# Minibinder variants against a Bacteroidota acetyltransferase

The target was an acetyltransferase from Bacteroidota.

Target sequence: MSIINVIRQSRDLLLRKVLYRRYDIAKGFHAGLRVRIWGRQKVVIGRNFYIGRDSFIEADVIIGNNVMFGNRVAIIGRYDHHYQKAGIPIRLAEQIRDPAYNWKGLGMVTIIEDDVWIGYGSTVLCGVKIGEGSIIGAGSLVTKDVEPYSIYAGVPARKVRSRFDEPLDLQTHLKLVQSKYYGKL

Starting binder sequence: FRSRSVFIKKGGINYRLDTKSLPNSKDEPVYYIYMIDLELGLVVAVYEFDKKADLDEKVEELQQ

Folding the sequences together gives this model.
């Protein structure tokens, strides 16, 4: 094991155990440089999560096992600023981190299931569920639920194809990975 | 997939209930119900339990 790898593992452990100690982060966590994880109440991260440099999680999340975010991936709120108070400009309205905020954004959680890859430069609006084994293509905007074992891309993201071309490959994948890698616990 | 989906209708709105377990920071299982509004395509509630039996009871309650 190279000295660079020991430094990286030590940094990741420090992030997990000290900086992010108020979150529930399982083993194998890695965050690249300039990553920000800024949940309000709930950040749950399963085993072996990878988040690339310059990526931001600025909403509450439950992330499964063996998930990978590329660089410059963002999870952001839909209702961070109250925009439906008649007579009040948005800049002057309450925002989700204010103690007095009591609006649609409270309690929203974004779900990223096991074995998901969110590609470089993609944005996920809060409150969606990104299904197990799915892939979000680079530069995509995810606004709605993503089907398992599917590839989504675009602005807004739409299903492009299934992850596996052959049904037997999916069956083989599920048989081999679910018992060993996915969060059945 | 490892979770089973249960479909319910409440107040004229169709929901999907997905279930899952994940390890916490102490490597102990935590059990979740994700409630998805099928019209919006959004997660509208998350229920969390330390025991599978409590999750099962909640699923039954939500089906009423």

All structures and outcomes here came from computed predictions of the interface, and no affinity was measured.

Round 1. The binder mutations were Phe1Met, in the N-terminal loop, and Leu42Gly, in strand 4. Phe1 had rested against target Glu132, Pro148 and Tyr149, and Leu42 against target Arg78, Gly127 and Val128. Predicted binding was essentially unchanged, and the starting design was retained. Met1 only grazed target Gln178, while the Gly42 backbone hydrogen-bonded to target Asp145. New contacts elsewhere, with target Ala26 and Leu185, may have offset the lost packing.

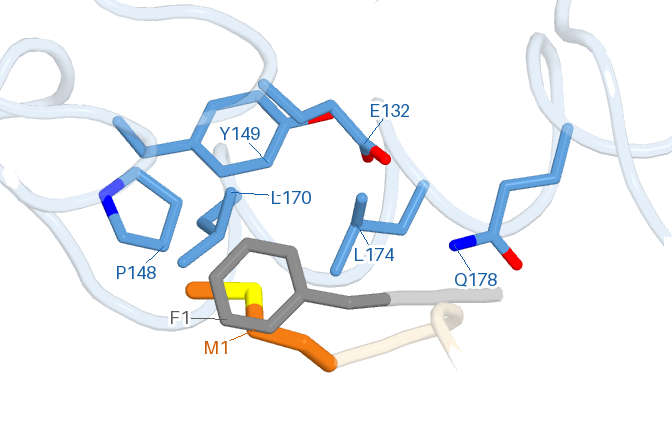
Phe1Met, with the old side chain in gray, the new one in orange, and target residues including Glu132, Pro148, Tyr149 and Gln178 in blue. Each close-up shows one of several predicted models, with close polar atoms joined by dashes; the text counts only contacts that most of the models share.

Round 2. Phe1Trp was combined with Lys20Leu in binder strand 2. Phe1 had touched the target patch around Pro148, and Lys20 had formed salt bridges with target Glu113 and Asp114. Predicted affinity decreased, so both mutations were dropped. Trp1 lay against target Leu185, and Leu20 found no lasting partner. Removing a positive charge beside two carboxylates was a plausible cause, although the tryptophan may have contributed.

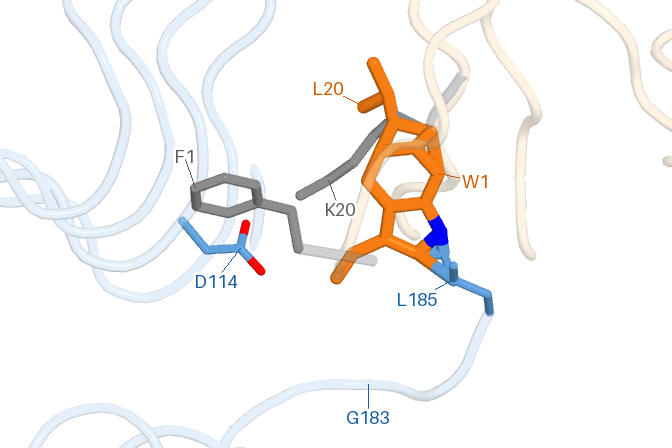
Phe1Trp and Lys20Leu with target Asp114, Gly183 and Leu185, the old binder superimposed on the new pose.

Round 3. Asp27Glu and Tyr32Glu both fell in binder strand 3, where Asp27 had paired with target Arg47 and Tyr32 had covered target Ile62. This variant was expected to be a much weaker binder and was discarded. It could not be placed reliably on the target, so its contacts were unknown. A carboxylate would probably suit the nonpolar Ile62 poorly, but neither mutation was tested alone.

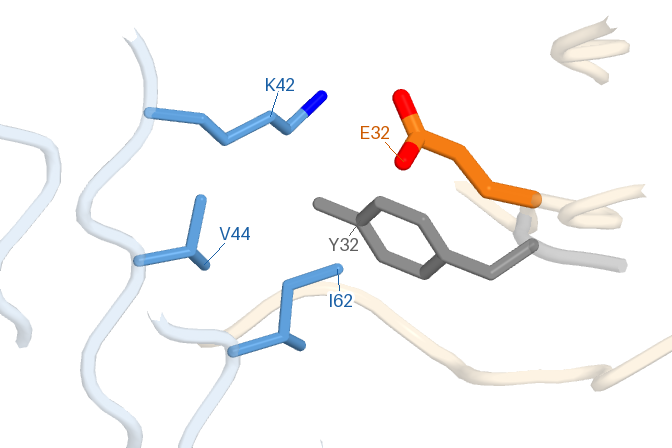
Tyr32Glu with target Lys42, Val44 and Ile62.

Round 4. Pro23Leu replaced a proline in binder strand 2 that had leaned on target Arg47. Predicted affinity increased, making this the best design so far. Leu23 met target Leu185, while binder Phe1 lost its packing against target Glu132. The leucine pair may have helped, as may the removal of proline, which restricts the backbone and lacks the amide hydrogen that strands use for pairing.

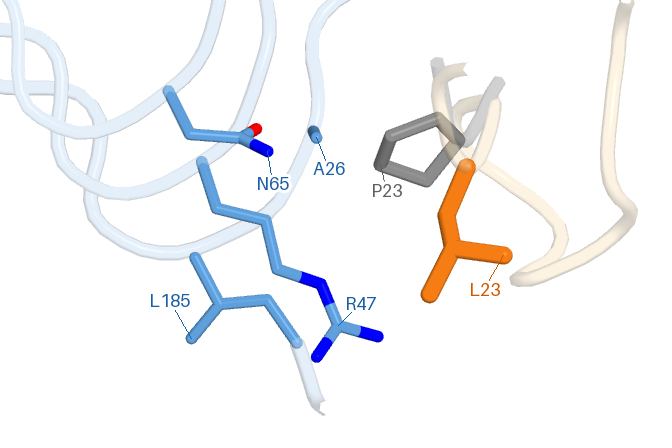
Pro23Leu with target Ala26, Arg47, Asn65 and Leu185.

Round 5. Arg2Met changed a binder loop residue that had formed a salt bridge with target Glu132, and Tyr32Phe removed the hydroxyl from the ring on target Ile62. Predicted binding was reduced, and neither was kept. Phe32 still touched Ile62, whereas Met2 made no persistent contact. The lost charge pair was a likely explanation, though a role for the hydroxyl could not be excluded.

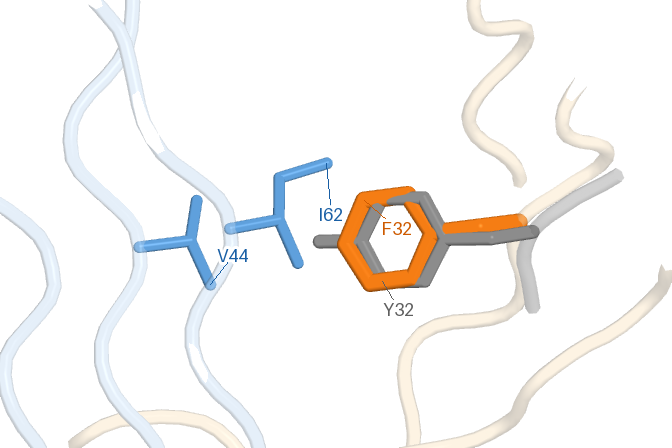
Tyr32Phe with target Val44 and Ile62.

Round 6. Leu23Glu altered the binder residue lying against target Leu185, and Ala53Glu a helix 1 position with no stable target contact. Predicted affinity stayed about level, so the best design so far kept Leu23 and Ala53. Glu23 formed a salt bridge with target Arg47, and Glu53 remained unengaged. Position 23 apparently could trade a nonpolar contact for a charge pair.

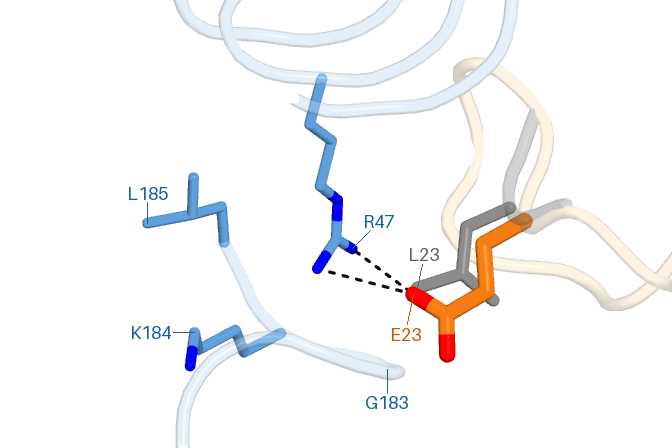
Leu23Glu with target Arg47, Lys184 and Leu185.

Round 7. Ser21Ala, in strand 2, and Lys52Glu, in helix 1, changed two binder residues that had not consistently touched the target. Predicted binding improved, and both were carried forward. Ala21 now reached target Leu185, while Glu52 had no partner. The small nonpolar contact might have been responsible, or the charge reversal might have acted at a distance; their effects were not separated.

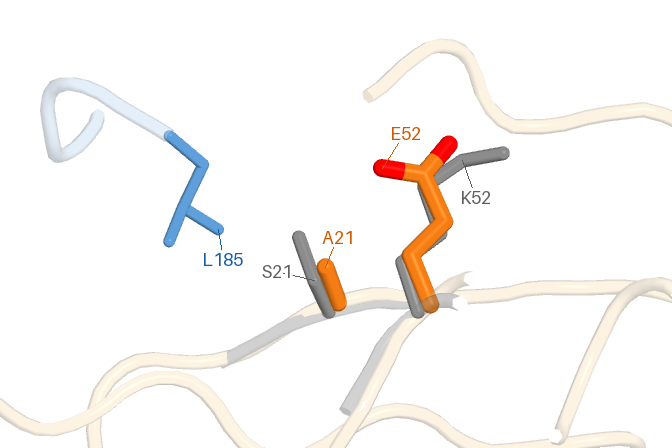
Ser21Ala and Lys52Glu with target Leu185.

Round 8. Leu23Pro and Leu42Phe replaced two binder leucines, the first touching target Leu185 and the second target Arg78 and Val128. The model indicated a weaker binder, and both leucines stayed. Pro23 contacted target Ala26, Arg47 and Leu185, and Phe42 contacted target Arg78, Met108 and Gly127. However, binder Arg16 lost its salt bridge to target Asp145, and binder Asp18 and Tyr34 no longer packed against target Lys129. Restoring proline probably carried a cost, given round 4, and the bulky ring may also have shifted the sheet.

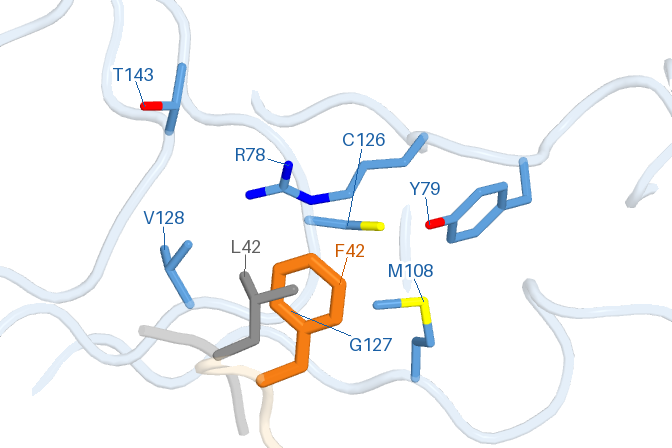
Leu42Phe with target Arg78, Met108, Gly127 and Val128.

Round 9. Asp27Glu was paired with Tyr34Met in binder strand 3. Asp27 had formed salt bridges with target Lys27 and Arg47, and Tyr34 had spanned target Ile62, Ile111 and Lys129. Predicted affinity decreased sharply, and the pair was rejected. Glu27 preserved both salt bridges, while Met34 touched Ile111 and Lys129 but not Ile62. This pointed toward the missing aromatic ring, although Asp27Glu, also present in round 3, could have shared the blame.

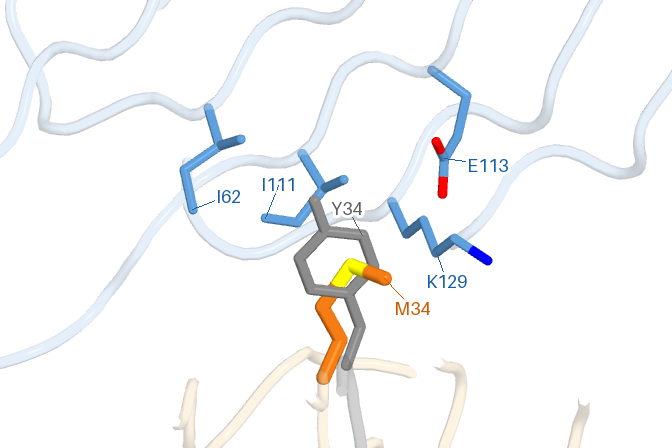
Tyr34Met with target Ile62, Ile111 and Lys129.

Round 10. The binder received Asp18Ala and Tyr34Asn. Asp18, in strand 2, had lain against target Lys129 in a salt bridge, and Tyr34 had touched that lysine and target Ile62 and Ile111. A large reduction in predicted binding followed, and neither mutation was retained. No dependable model of the complex emerged. Stripping both a countercharge and a broad ring from around Lys129 may have undermined the site.

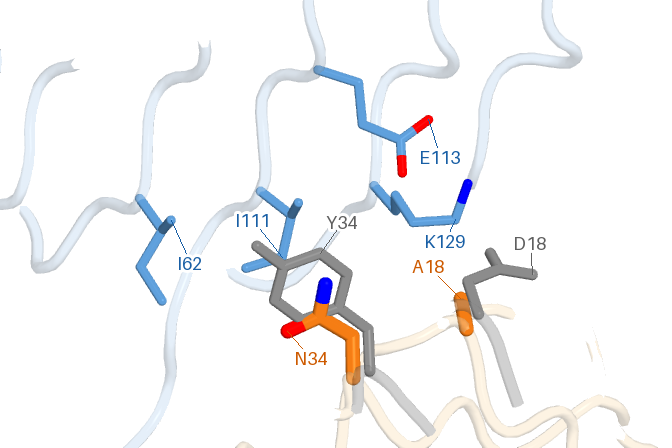
Tyr34Asn and Asp18Ala with target Ile62, Ile111, Glu113 and Lys129.

Round 11. Arg16Asp, in binder strand 2, accompanied Tyr34Leu. Arg16 had paired with target Asp145 while lying near the like-charged target Lys129, and Tyr34 had covered that lysine and the two isoleucines. The variant was expected to bind far more weakly and was set aside. Asp16 had no regular partner, and Leu34 reached only target Ile111. Binder Lys20 also lost its bridge to target Asp114, and binder Asp18 sat close to the like charge of target Glu113. Poorer packing and poorer charge matching probably both mattered.

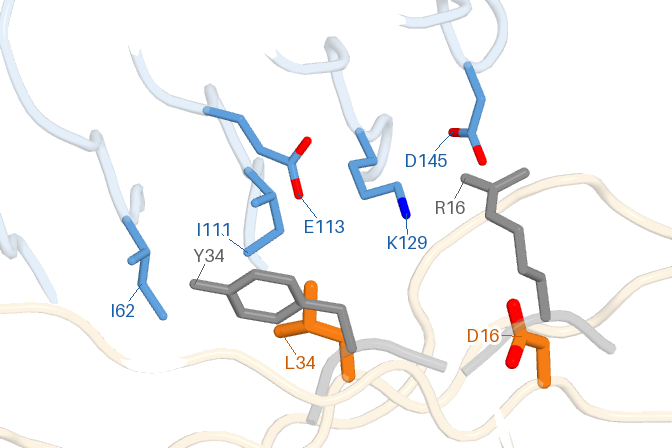
Tyr34Leu and Arg16Asp with target Ile62, Ile111, Lys129 and Asp145.

Round 12. Gly41Asp and Leu42Gln changed neighbors in binder strand 4. Gly41 had shared a backbone-to-backbone hydrogen bond with target Asp145, and Leu42 had nestled against target Arg78 and Val128. Predicted binding was greatly reduced, so the best design so far stood. Asp41 touched target Lys144 and hydrogen-bonded to the Asp145 backbone, but brought its charge close to that residue's carboxylate. Gln42 merely brushed target Arg78, Tyr79, Met108 and Gly127. Repulsion and a poorly accommodated polar amide were both plausible causes.

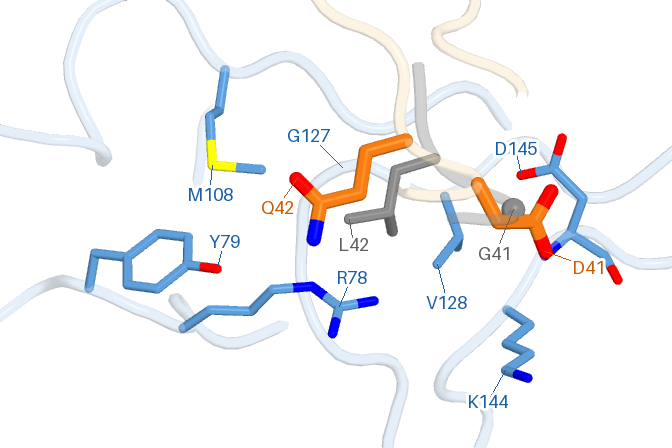
Leu42Gln and Gly41Asp with target Arg78, Val128, Lys144 and Asp145.

Round 13. Leu22Gln replaced a binder strand 2 residue resting on target Gly64, and Glu57Ala a helix 1 residue without a lasting target contact. The result was expected to be a stronger binder and became the best design so far. Gln22 hydrogen-bonded to the backbone of target Ile63, while Ala57 stayed unengaged. An amide may suit this exposed backbone better than a hydrocarbon does, though the helix mutation could also have helped.

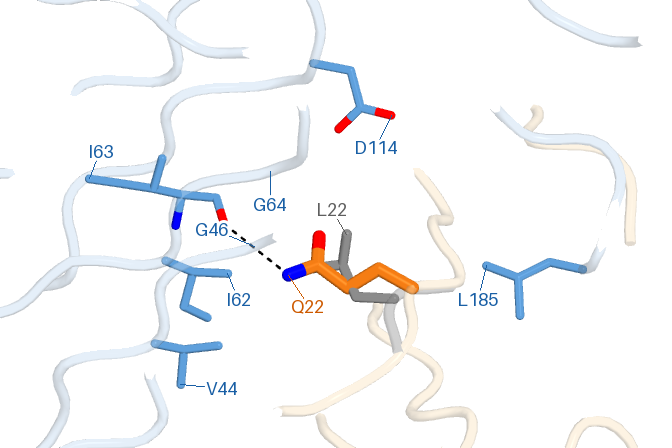
Leu22Gln with target Ile62, Ile63 and Gly64.

Round 14. Leu42Asn, made alone, exchanged the binder leucine on target Arg78 and Val128 for a polar residue of similar shape. Predicted affinity decreased steeply, and leucine was kept. Asn42 made only glancing contact with target Gly127. Because glycine had been tolerated alongside Phe1Met in round 1, lost packing seemed an incomplete explanation. An amide partly shielded from water without a hydrogen-bond partner may cost more than having no side chain.

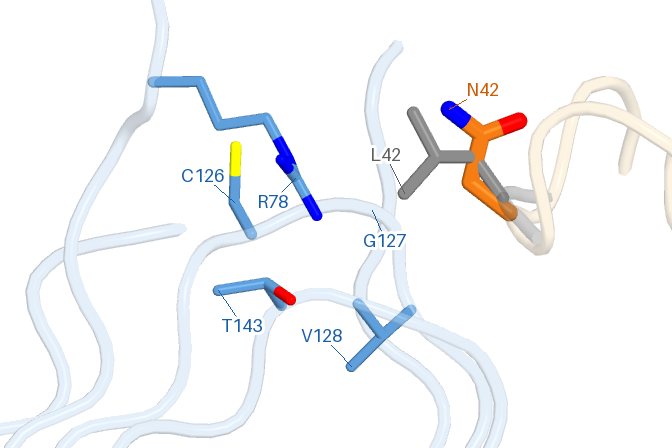
Leu42Asn with target Arg78, Gly127 and Val128.

Round 15. Tyr34Phe removed the hydroxyl from the binder ring spanning target Ile62, Ile111 and Lys129. There was no appreciable change in predicted binding, and tyrosine remained. Phe34 touched the same residues, suggesting that the ring mattered and the hydroxyl added little.

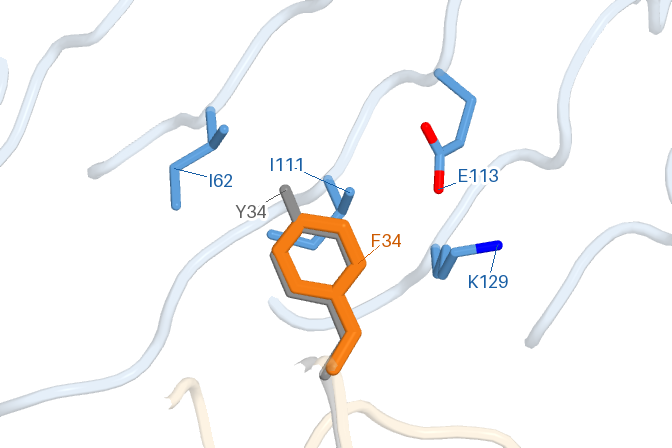
Tyr34Phe with target Ile62, Ile111 and Lys129.

The best design overall came from round 13 and carried Ser21Ala, Leu22Gln, Pro23Leu, Lys52Glu and Glu57Ala. Its interface was modelled with confidence, and it was expected to be a much stronger binder than the starting design.

Final binder sequence: FRSRSVFIKKGGINYRLDTKAQLNSKDEPVYYIYMIDLELGLVVAVYEFDKEADLDAKVEELQQ

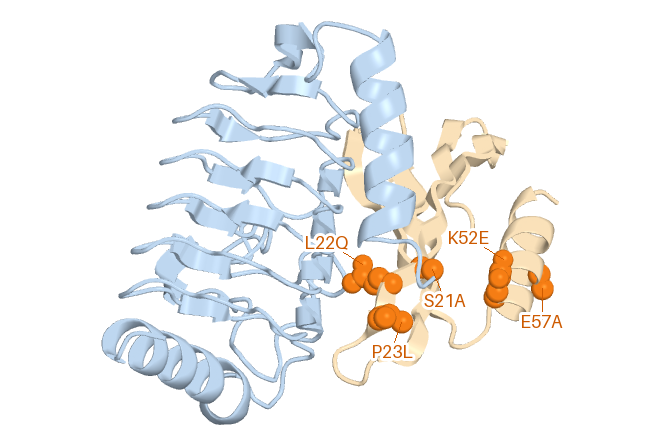
The final complex, with the target in pale blue, the binder in pale orange and side chains that differ from the start as orange spheres.

Against this target, the predictions favored an interface built on binder strands 2 to 4. They preferred aromatic rings at binder positions 32 and 34, the first over target Ile62 and the second spanning Ile62, Ile111 and Lys129. Complementary charges surrounded these rings: binder Arg16 with target Asp145, Asp18 with target Lys129, Lys20 with target Glu113 and Asp114, and Asp27 with target Arg47. In strand 2, the favored combination was alanine at 21, a hydrogen-bonding glutamine at 22 and leucine at 23, where glutamate also appeared acceptable.

In strand 4, the best design kept Gly41 and Leu42. Binder Val43 hydrogen-bonded to the backbone of target Gly127, Val46 touched target Val109, and Glu48 paired with target Lys42, though these positions were never varied. The predictions most directly disfavored proline at binder position 23 and asparagine at 42. With less certainty, because the mutations came in pairs, they also argued against losing either aromatic ring, breaking the salt bridges, or placing an acidic side chain beside target Asp145.